Designing a minibinder for a Bacteroidota ribosomal subunit interface protein

The binder covers a surface of the target built mostly from strands and their connecting loops, where acidic and basic side chains mingle with aromatic ones. The target is a ribosomal subunit interface protein from Bacteroidota, possibly a single domain of it, and the 81-residue binder lays two helices against it. All structures and binding outcomes here come from computer prediction, not measurement.

Target sequence: MKVNIQSVGFTAQSRLLEFVEQKVGKLQKFEDRIEGAEVYLKLESGQEERKVAEIKLLVSGEDLFASKQANSFEEATDGATEALRRQLLKRKGKLND

Starting binder: MTKEEFYDALEDIMNEIFKEIMKEAKNLPFKYVSEVASAFREEIQNAAYGNAKLRDEAIAFLKTNRKSIKESLKKKALALQ

This is the structural model for those sequences.
């Protein structure tokens, strides 16, 4: 699976990029038809700084999306991939109706 | 609501809006939708900063105006093309 990662407002270290690629890549366990993923890692500022992972999965037929905010990009990525895992499982349930 | 409850609720609402935009405008680049959604989320977080009542009001506003917010964000993203 091709995983395209962009960081906005900061420079992501290679350790973070490797973590994100590994986590997103594991979603293929739940769906073989994932063509790729687009990931935006963002620092959103305001009164409190939040770290955001936005993930779009390119799935044949319909793209899936999740976004999570957390105190670390690793936590945000974990949350977003878990949300996508749930969407992938739900989608299979609908297709098997 | 607490700050953590607010972040969770905001995240849920914005994810639903974002997903609907991407479904309705499949030719609209992800980067533009991501950019306008981020700016809007920051505005809501700032408006809700001070206390639990402001956070409750912000979430109620989002729920009441969800459709018009979706259309506004979609229009702003199209303008970035």
């Amino acid at each position: 699976m091709k995983v395209n990662i962009q960081s906005v407002g900061f420079t992501a270290q290679s350790r973070l990029l490797e973590f994100v690629e590994q986590k997103v890549g594991k979603l293929q366990k739940f769906e073989d038809r994932i063509e790729g993923a687009e990931v935006y890692l963002k620092l959103e500022s305001g009164q409190e700084e939040r770290k955001v992972a936005e993930i779009k999965l390119l799935v044949s037929g319909e793209d899936l999306f999740a976004s999570k905010q957390a105190n670390s990009f690793e936590e945000a990525t974990d949350g977003a991939t878990e949300a996508l895992r749930r969407q992938l499982l739900k989608r299979k349930g609908k297709l098997n109706d | 609501m607490t700050k953590e409850e607010f972040y969770d609720a905001l995240e849920d609402i914005m994810n639903e809006i974002f997903k609907e935009i991407m479904k309705e405008a499949k030719n609209l680049p992800f980067k533009y939708v991501s950019e306008v959604a981020s700016a809007f989320r920051e505005e809501i977080q700032n408006a809700a900063y001070g206390n639990a009542k402001l956070r409750d009001e912000a979430i109620a506003f989002l729920k009441t105006n969800r459709k018009s917010i979706k259309e506004s964000l979609k229009k702003k993203a199209l303008a970035l093309q």

Each design mutates the baseline, the best binder so far, and is compared with it.

Arg41, on the binder's second helix, forms salt bridges with target Glu44 and Glu54. After p.Arg41Ala, does the binder bind more or less avidly? Less avidly, the prediction suggests. No reliable binding arrangement emerges, probably because alanine cannot pair with either glutamate.

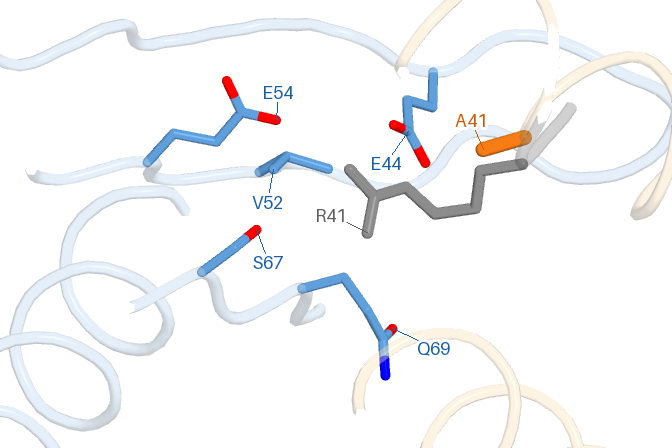
The p.Arg41Ala site near target Glu44 and Glu54, with the old side chain gray, the new one orange and target residues blue. In every panel, a dashed line is a polar contact in that particular model; the discussion ignores those that don't recur across predictions.

Suppose p.Arg41Tyr replaces the same salt-bridging arginine. What happens to binding? It is predicted to weaken sharply. The binder's placement is again uncertain, suggesting that bulk is no substitute for a flexible, positive side chain.

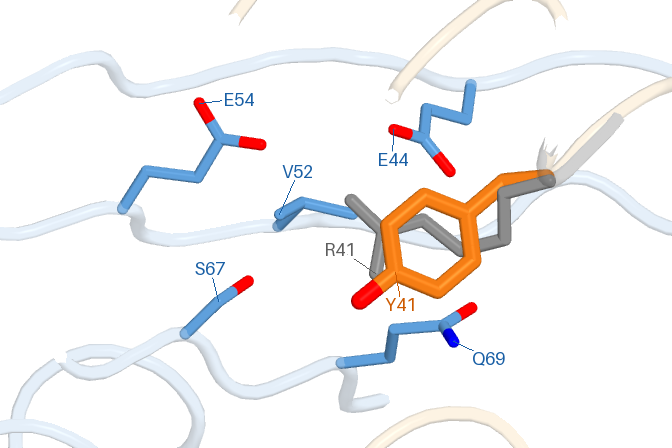
The p.Arg41Tyr variant laid onto the baseline pose, near target Glu44 and Glu54.

Binder Tyr49, in a loop, rests against target Gln47. What does p.Tyr49Ala do to the strength of the complex? It weakens it, by prediction. No dependable pose remains, so the ring may help anchor this edge of the interface.

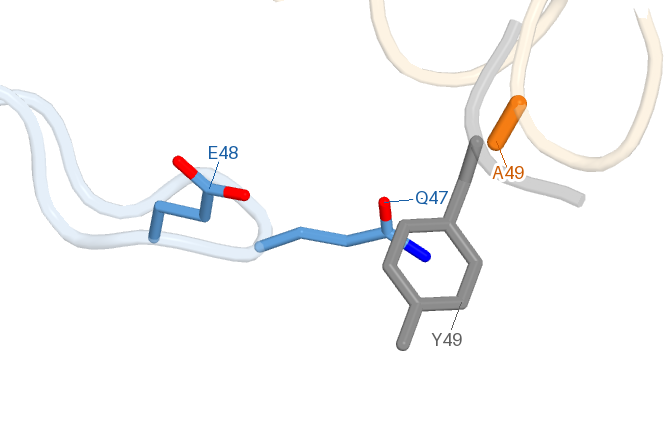
The p.Tyr49Ala site beside target Gln47 and Glu48.

On the binder's first helix, Lys19 grazes target Phe65 and Gln87, while Met22 leans on target Lys56. Does a design with p.Lys19Gln and p.Met22Ile retain less affinity than the baseline? No, it is predicted to hold much more, and becomes the baseline. Gln19 lies against Phe65 and hydrogen-bonds to its backbone, Ile22 meets Asp63 and Phe65, and binder Lys23 gains a salt bridge to target Glu62. A closer fit along the strand may explain the gain, but neither mutation can be credited alone.

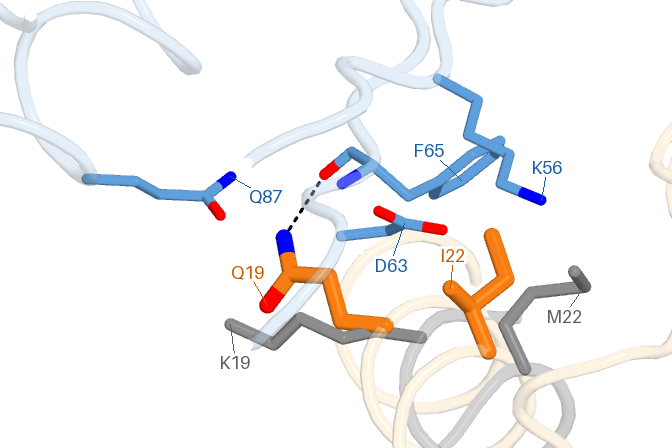
The p.Lys19Gln and p.Met22Ile sites with target Lys56, Asp63, Phe65 and Gln87.

Binder Glu11, on the first helix, pairs with target Lys68 and hydrogen-bonds to the Gln69 backbone, while Arg41 still bridges its glutamates. What's the verdict on p.Glu11Met with p.Arg41Ala? Very unfavourable, with much weaker predicted binding. The pose is unresolved. Both mutations remove salt bridges, but p.Arg41Ala hurt by itself earlier, so Glu11's share is unknown.

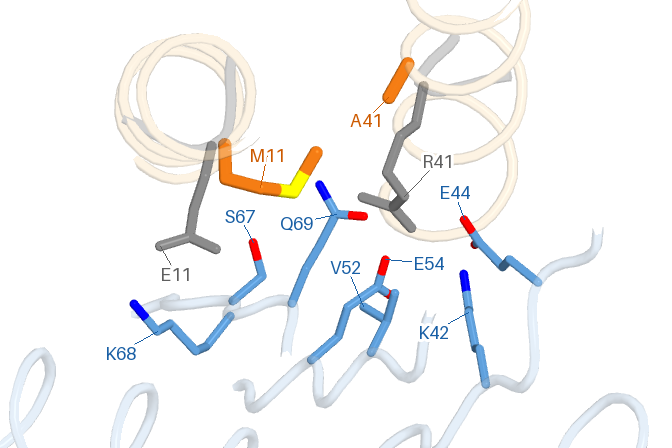
The p.Glu11Met and p.Arg41Ala variant laid onto the baseline pose, near target Glu44, Glu54, Lys68 and Gln69.

Binder Ile22 touches target Asp63 and Phe65, and Phe30, on the second helix, nestles among target Glu38, Tyr40, Glu54, Ile55, Lys56 and Phe65. After p.Ile22Glu and p.Phe30His, is binding more or less avid? Far less, the model suggests. It finds no convincing placement. Both side chains become more polar beside Phe65, and Glu22 may also repel Asp63, though their effects cannot be separated.

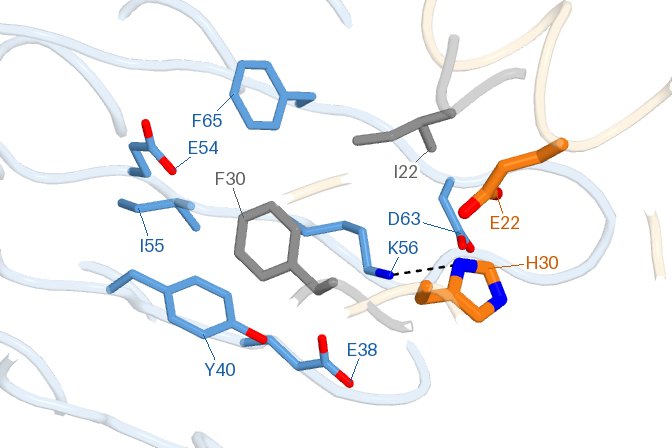
The p.Ile22Glu and p.Phe30His sites with target Tyr40, Lys56, Asp63 and Phe65.

Binder Ala37, on the second helix, only brushes target Glu54. Suppose p.Ala37Val is introduced: what happens? Predicted binding falls steeply. Val37 makes no lasting target contact, and the distant bridge from binder Lys23 to Glu62 disappears. The branched side chain may shift how the helices sit.

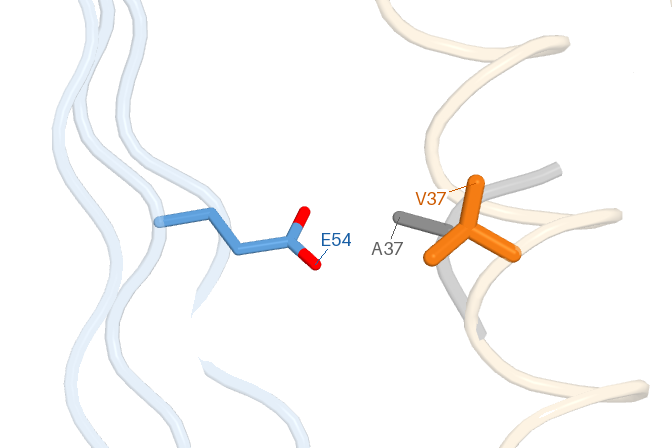
The p.Ala37Val site beside target Glu54.

Binder Met14, on the first helix, has no persistent target contact. What does p.Met14Ile do to the complex? Nothing notable to its predicted strength, so the baseline stays. Ile14 skims target Phe65 and Ser67, while binder Glu11 trades its bonds to Lys68 and Gln69 for one to Ser67. Gains and losses may cancel.

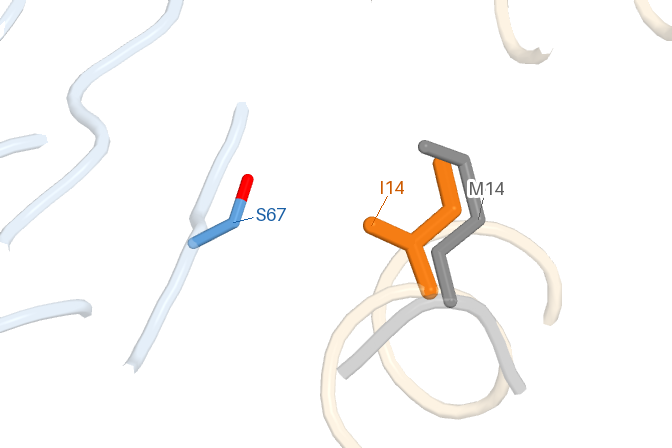
The p.Met14Ile site beside target Ser67.

Binder Phe18, on the first helix, lies against target Phe65, and Tyr49 against target Gln47. Does a design with p.Phe18Gln and p.Tyr49Gln retain less affinity? Yes, it is expected to retain less. Each glutamine keeps its predecessor's partner, but probably offers poorer packing than a ring. Either mutation could be responsible.

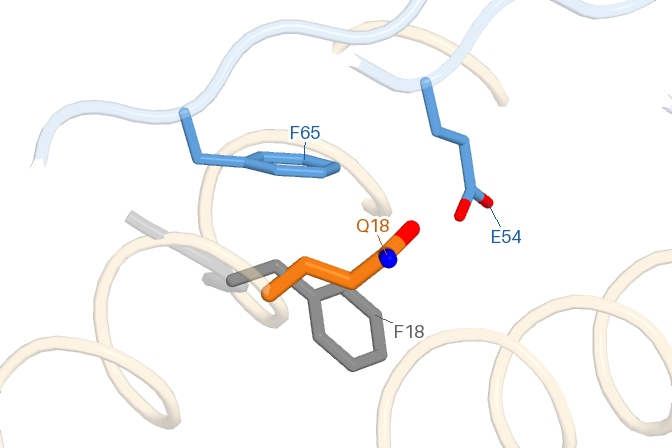
The p.Phe18Gln site with target Glu54 and Phe65.

What's the verdict on p.Phe18Leu with p.Arg41Glu, which alter the binder's contacts with target Phe65 and with Glu44 and Glu54? Strongly unfavourable, as computed. No trustworthy pose results. Placing an acid between two acids is a likely cause, leaving leucine's effect unclear.

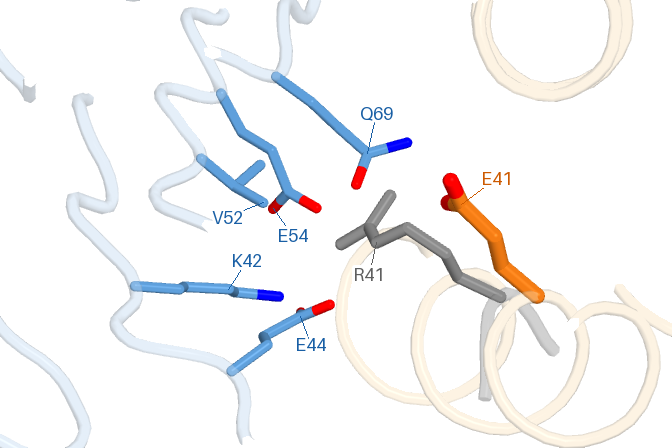
The p.Arg41Glu site, with the variant laid onto the baseline pose, near target Glu44 and Glu54.

After p.Phe18Trp alone, which enlarges the ring facing target Phe65, does the binder bind more or less avidly? Less avidly, it seems from the model. Trp18 still meets Phe65, and the contacts offer no clear explanation.

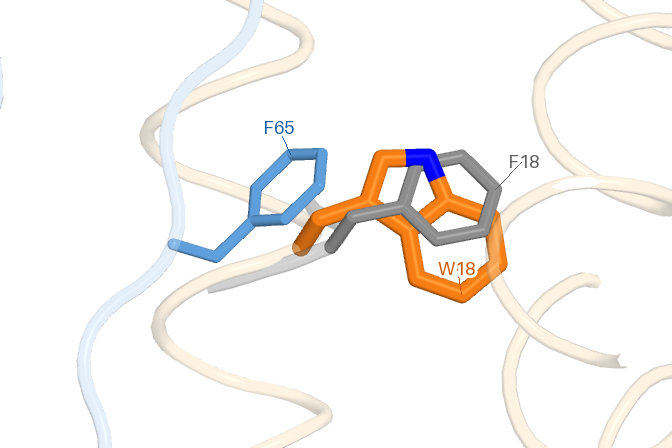
The p.Phe18Trp site beside target Phe65.

Binder Ser38, on the second helix, hydrogen-bonds to target Lys42 and Glu44. Suppose p.Ser38His is introduced: what follows? Binding is predicted to weaken. His38 touches Lys42 but makes neither hydrogen bond, and binder Arg41 loses its bridge to Glu44. The ring probably crowds this polar network.

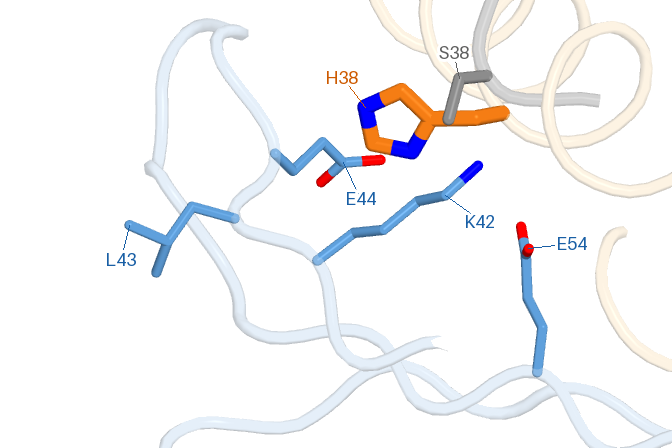
The p.Ser38His site with target Lys42, Glu44 and Glu54.

What do p.Phe30Val and p.Arg41Glu, replacing the ring beside target Tyr40 and Phe65 and the partner of Glu44 and Glu54, do to the complex? They greatly weaken it in the prediction. The binder has no well-defined position. Lost packing and charge repulsion could both contribute.

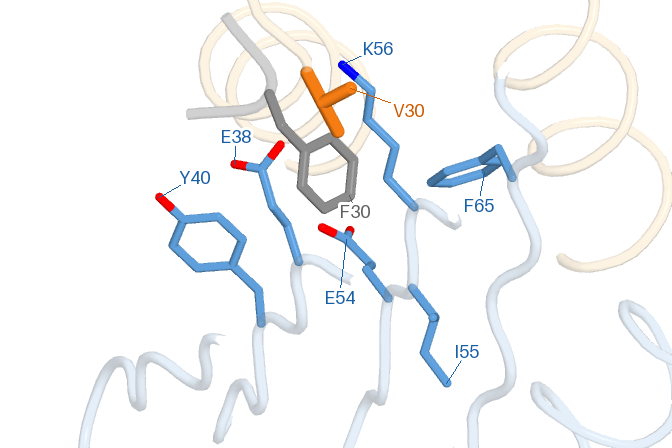
The p.Phe30Val site, with the variant laid onto the baseline pose, near target Tyr40, Lys56 and Phe65.

Binder Asn15, on the first helix, hydrogen-bonds to both the backbone and side chain of target Ser67. Does the p.Asn15Thr design retain less affinity? No, its predicted affinity is higher, and it becomes the baseline. Thr15 keeps the backbone bond and sits against Ala66, while binder Glu11 bonds to Ser67 and gives up its Lys68 salt bridge. Threonine's hydroxyl and methyl may together suit this strand edge.

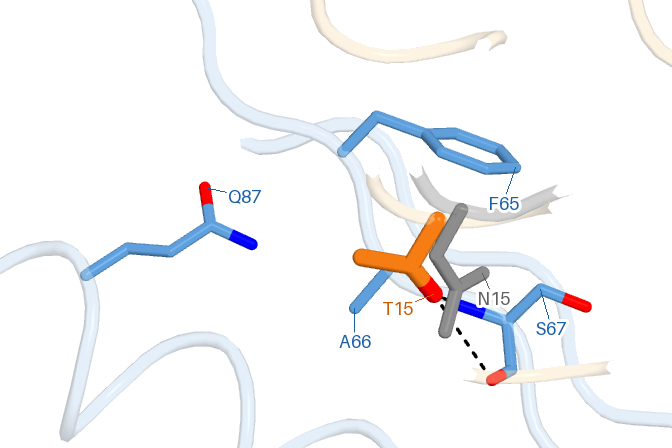
The p.Asn15Thr site with target Phe65, Ala66 and Ser67.

What's the verdict on p.Phe30Asp, at the binder ring cradled by target Glu38, Tyr40, Glu54, Ile55, Lys56 and Phe65? Very unfavourable, with far weaker modelled binding. No credible pose survives. Aspartate likely leaves the hollow unfilled while bringing negative charge near the glutamates.

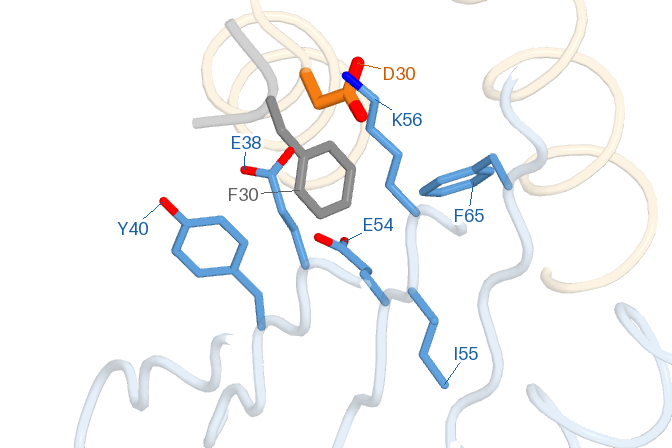
The p.Phe30Asp variant laid onto the baseline pose, near target Glu38, Tyr40, Glu54 and Phe65.

Binder Tyr7, on the first helix, hydrogen-bonds to target Glu48 and touches Arg50 and Gln69, while Phe18 meets target Phe65. After p.Tyr7Gln and p.Phe18Lys, is binding more or less avid? Much less, by prediction. The pose becomes doubtful, plausibly through lost aromatic packing at either or both positions.

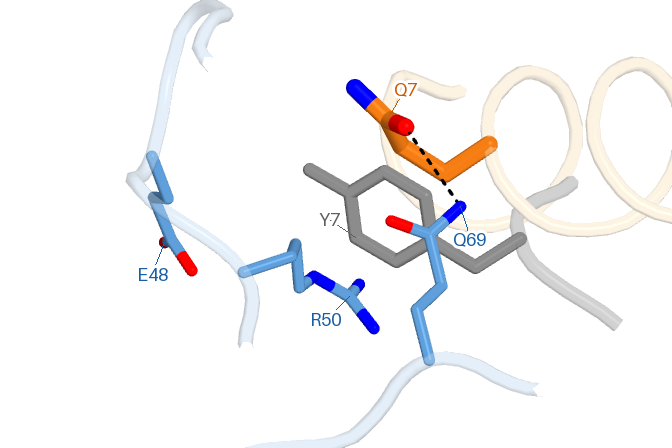
The p.Tyr7Gln site with target Glu48, Arg50 and Gln69.

Besides bridging target Glu44 and Glu54, binder Arg41 now touches Val52 and hydrogen-bonds to Ser67, despite the nearby positive Lys42. Suppose p.Arg41Met is introduced: what happens? Predicted binding drops greatly. Met41 just reaches Gln69, suggesting that length without charge is not enough.

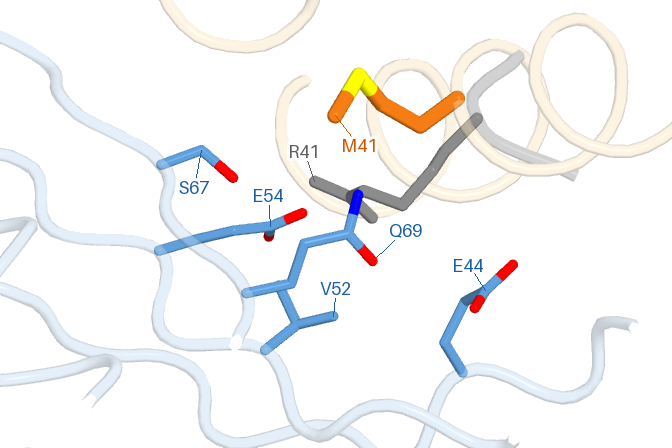
The p.Arg41Met site with target Glu44, Val52, Glu54, Ser67 and Gln69.

The best design carries p.Asn15Thr, p.Lys19Gln and p.Met22Ile. Its interface is modelled with confidence, and it is predicted to bind far better than the starting binder.

Final binder: MTKEEFYDALEDIMTEIFQEIIKEAKNLPFKYVSEVASAFREEIQNAAYGNAKLRDEAIAFLKTNRKSIKESLKKKALALQ

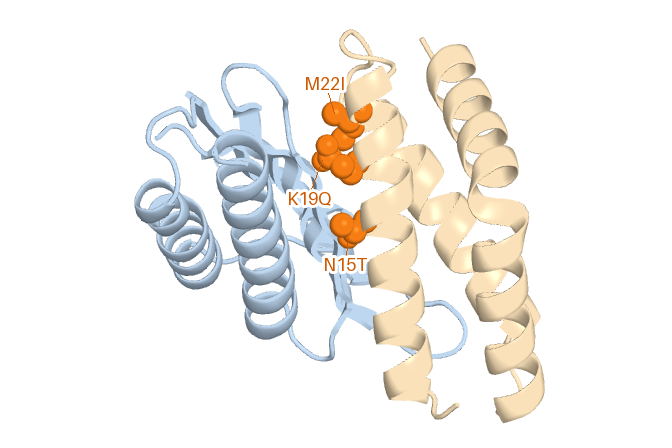
The whole final complex, with the target pale blue, the binder pale orange and the side chains that differ from the start as orange spheres.

On the binder's second helix, the predictions favor arginine at 41 to pair with target Glu44 and Glu54, and phenylalanine at 30 to fill the hollow beside Tyr40 and Phe65. They prefer small residues nearby, alanine at 37 and hydrogen-bonding serine at 38, and tyrosine at loop position 49 against target Gln47.

On the first helix, they favor threonine at 15 and the combination of glutamine at 19 with isoleucine at 22, providing backbone hydrogen bonds and close packing along the target from Asp63 to Ser67. Phenylalanine at 18 suits target Phe65, and position 14 tolerates methionine or isoleucine. Tyr7 and Glu11 also contact the target, but neither is mutated alone. The predictions argue against losing the positive charge at 41, putting an acid at 30, or adding bulk at 18, 37 or 38.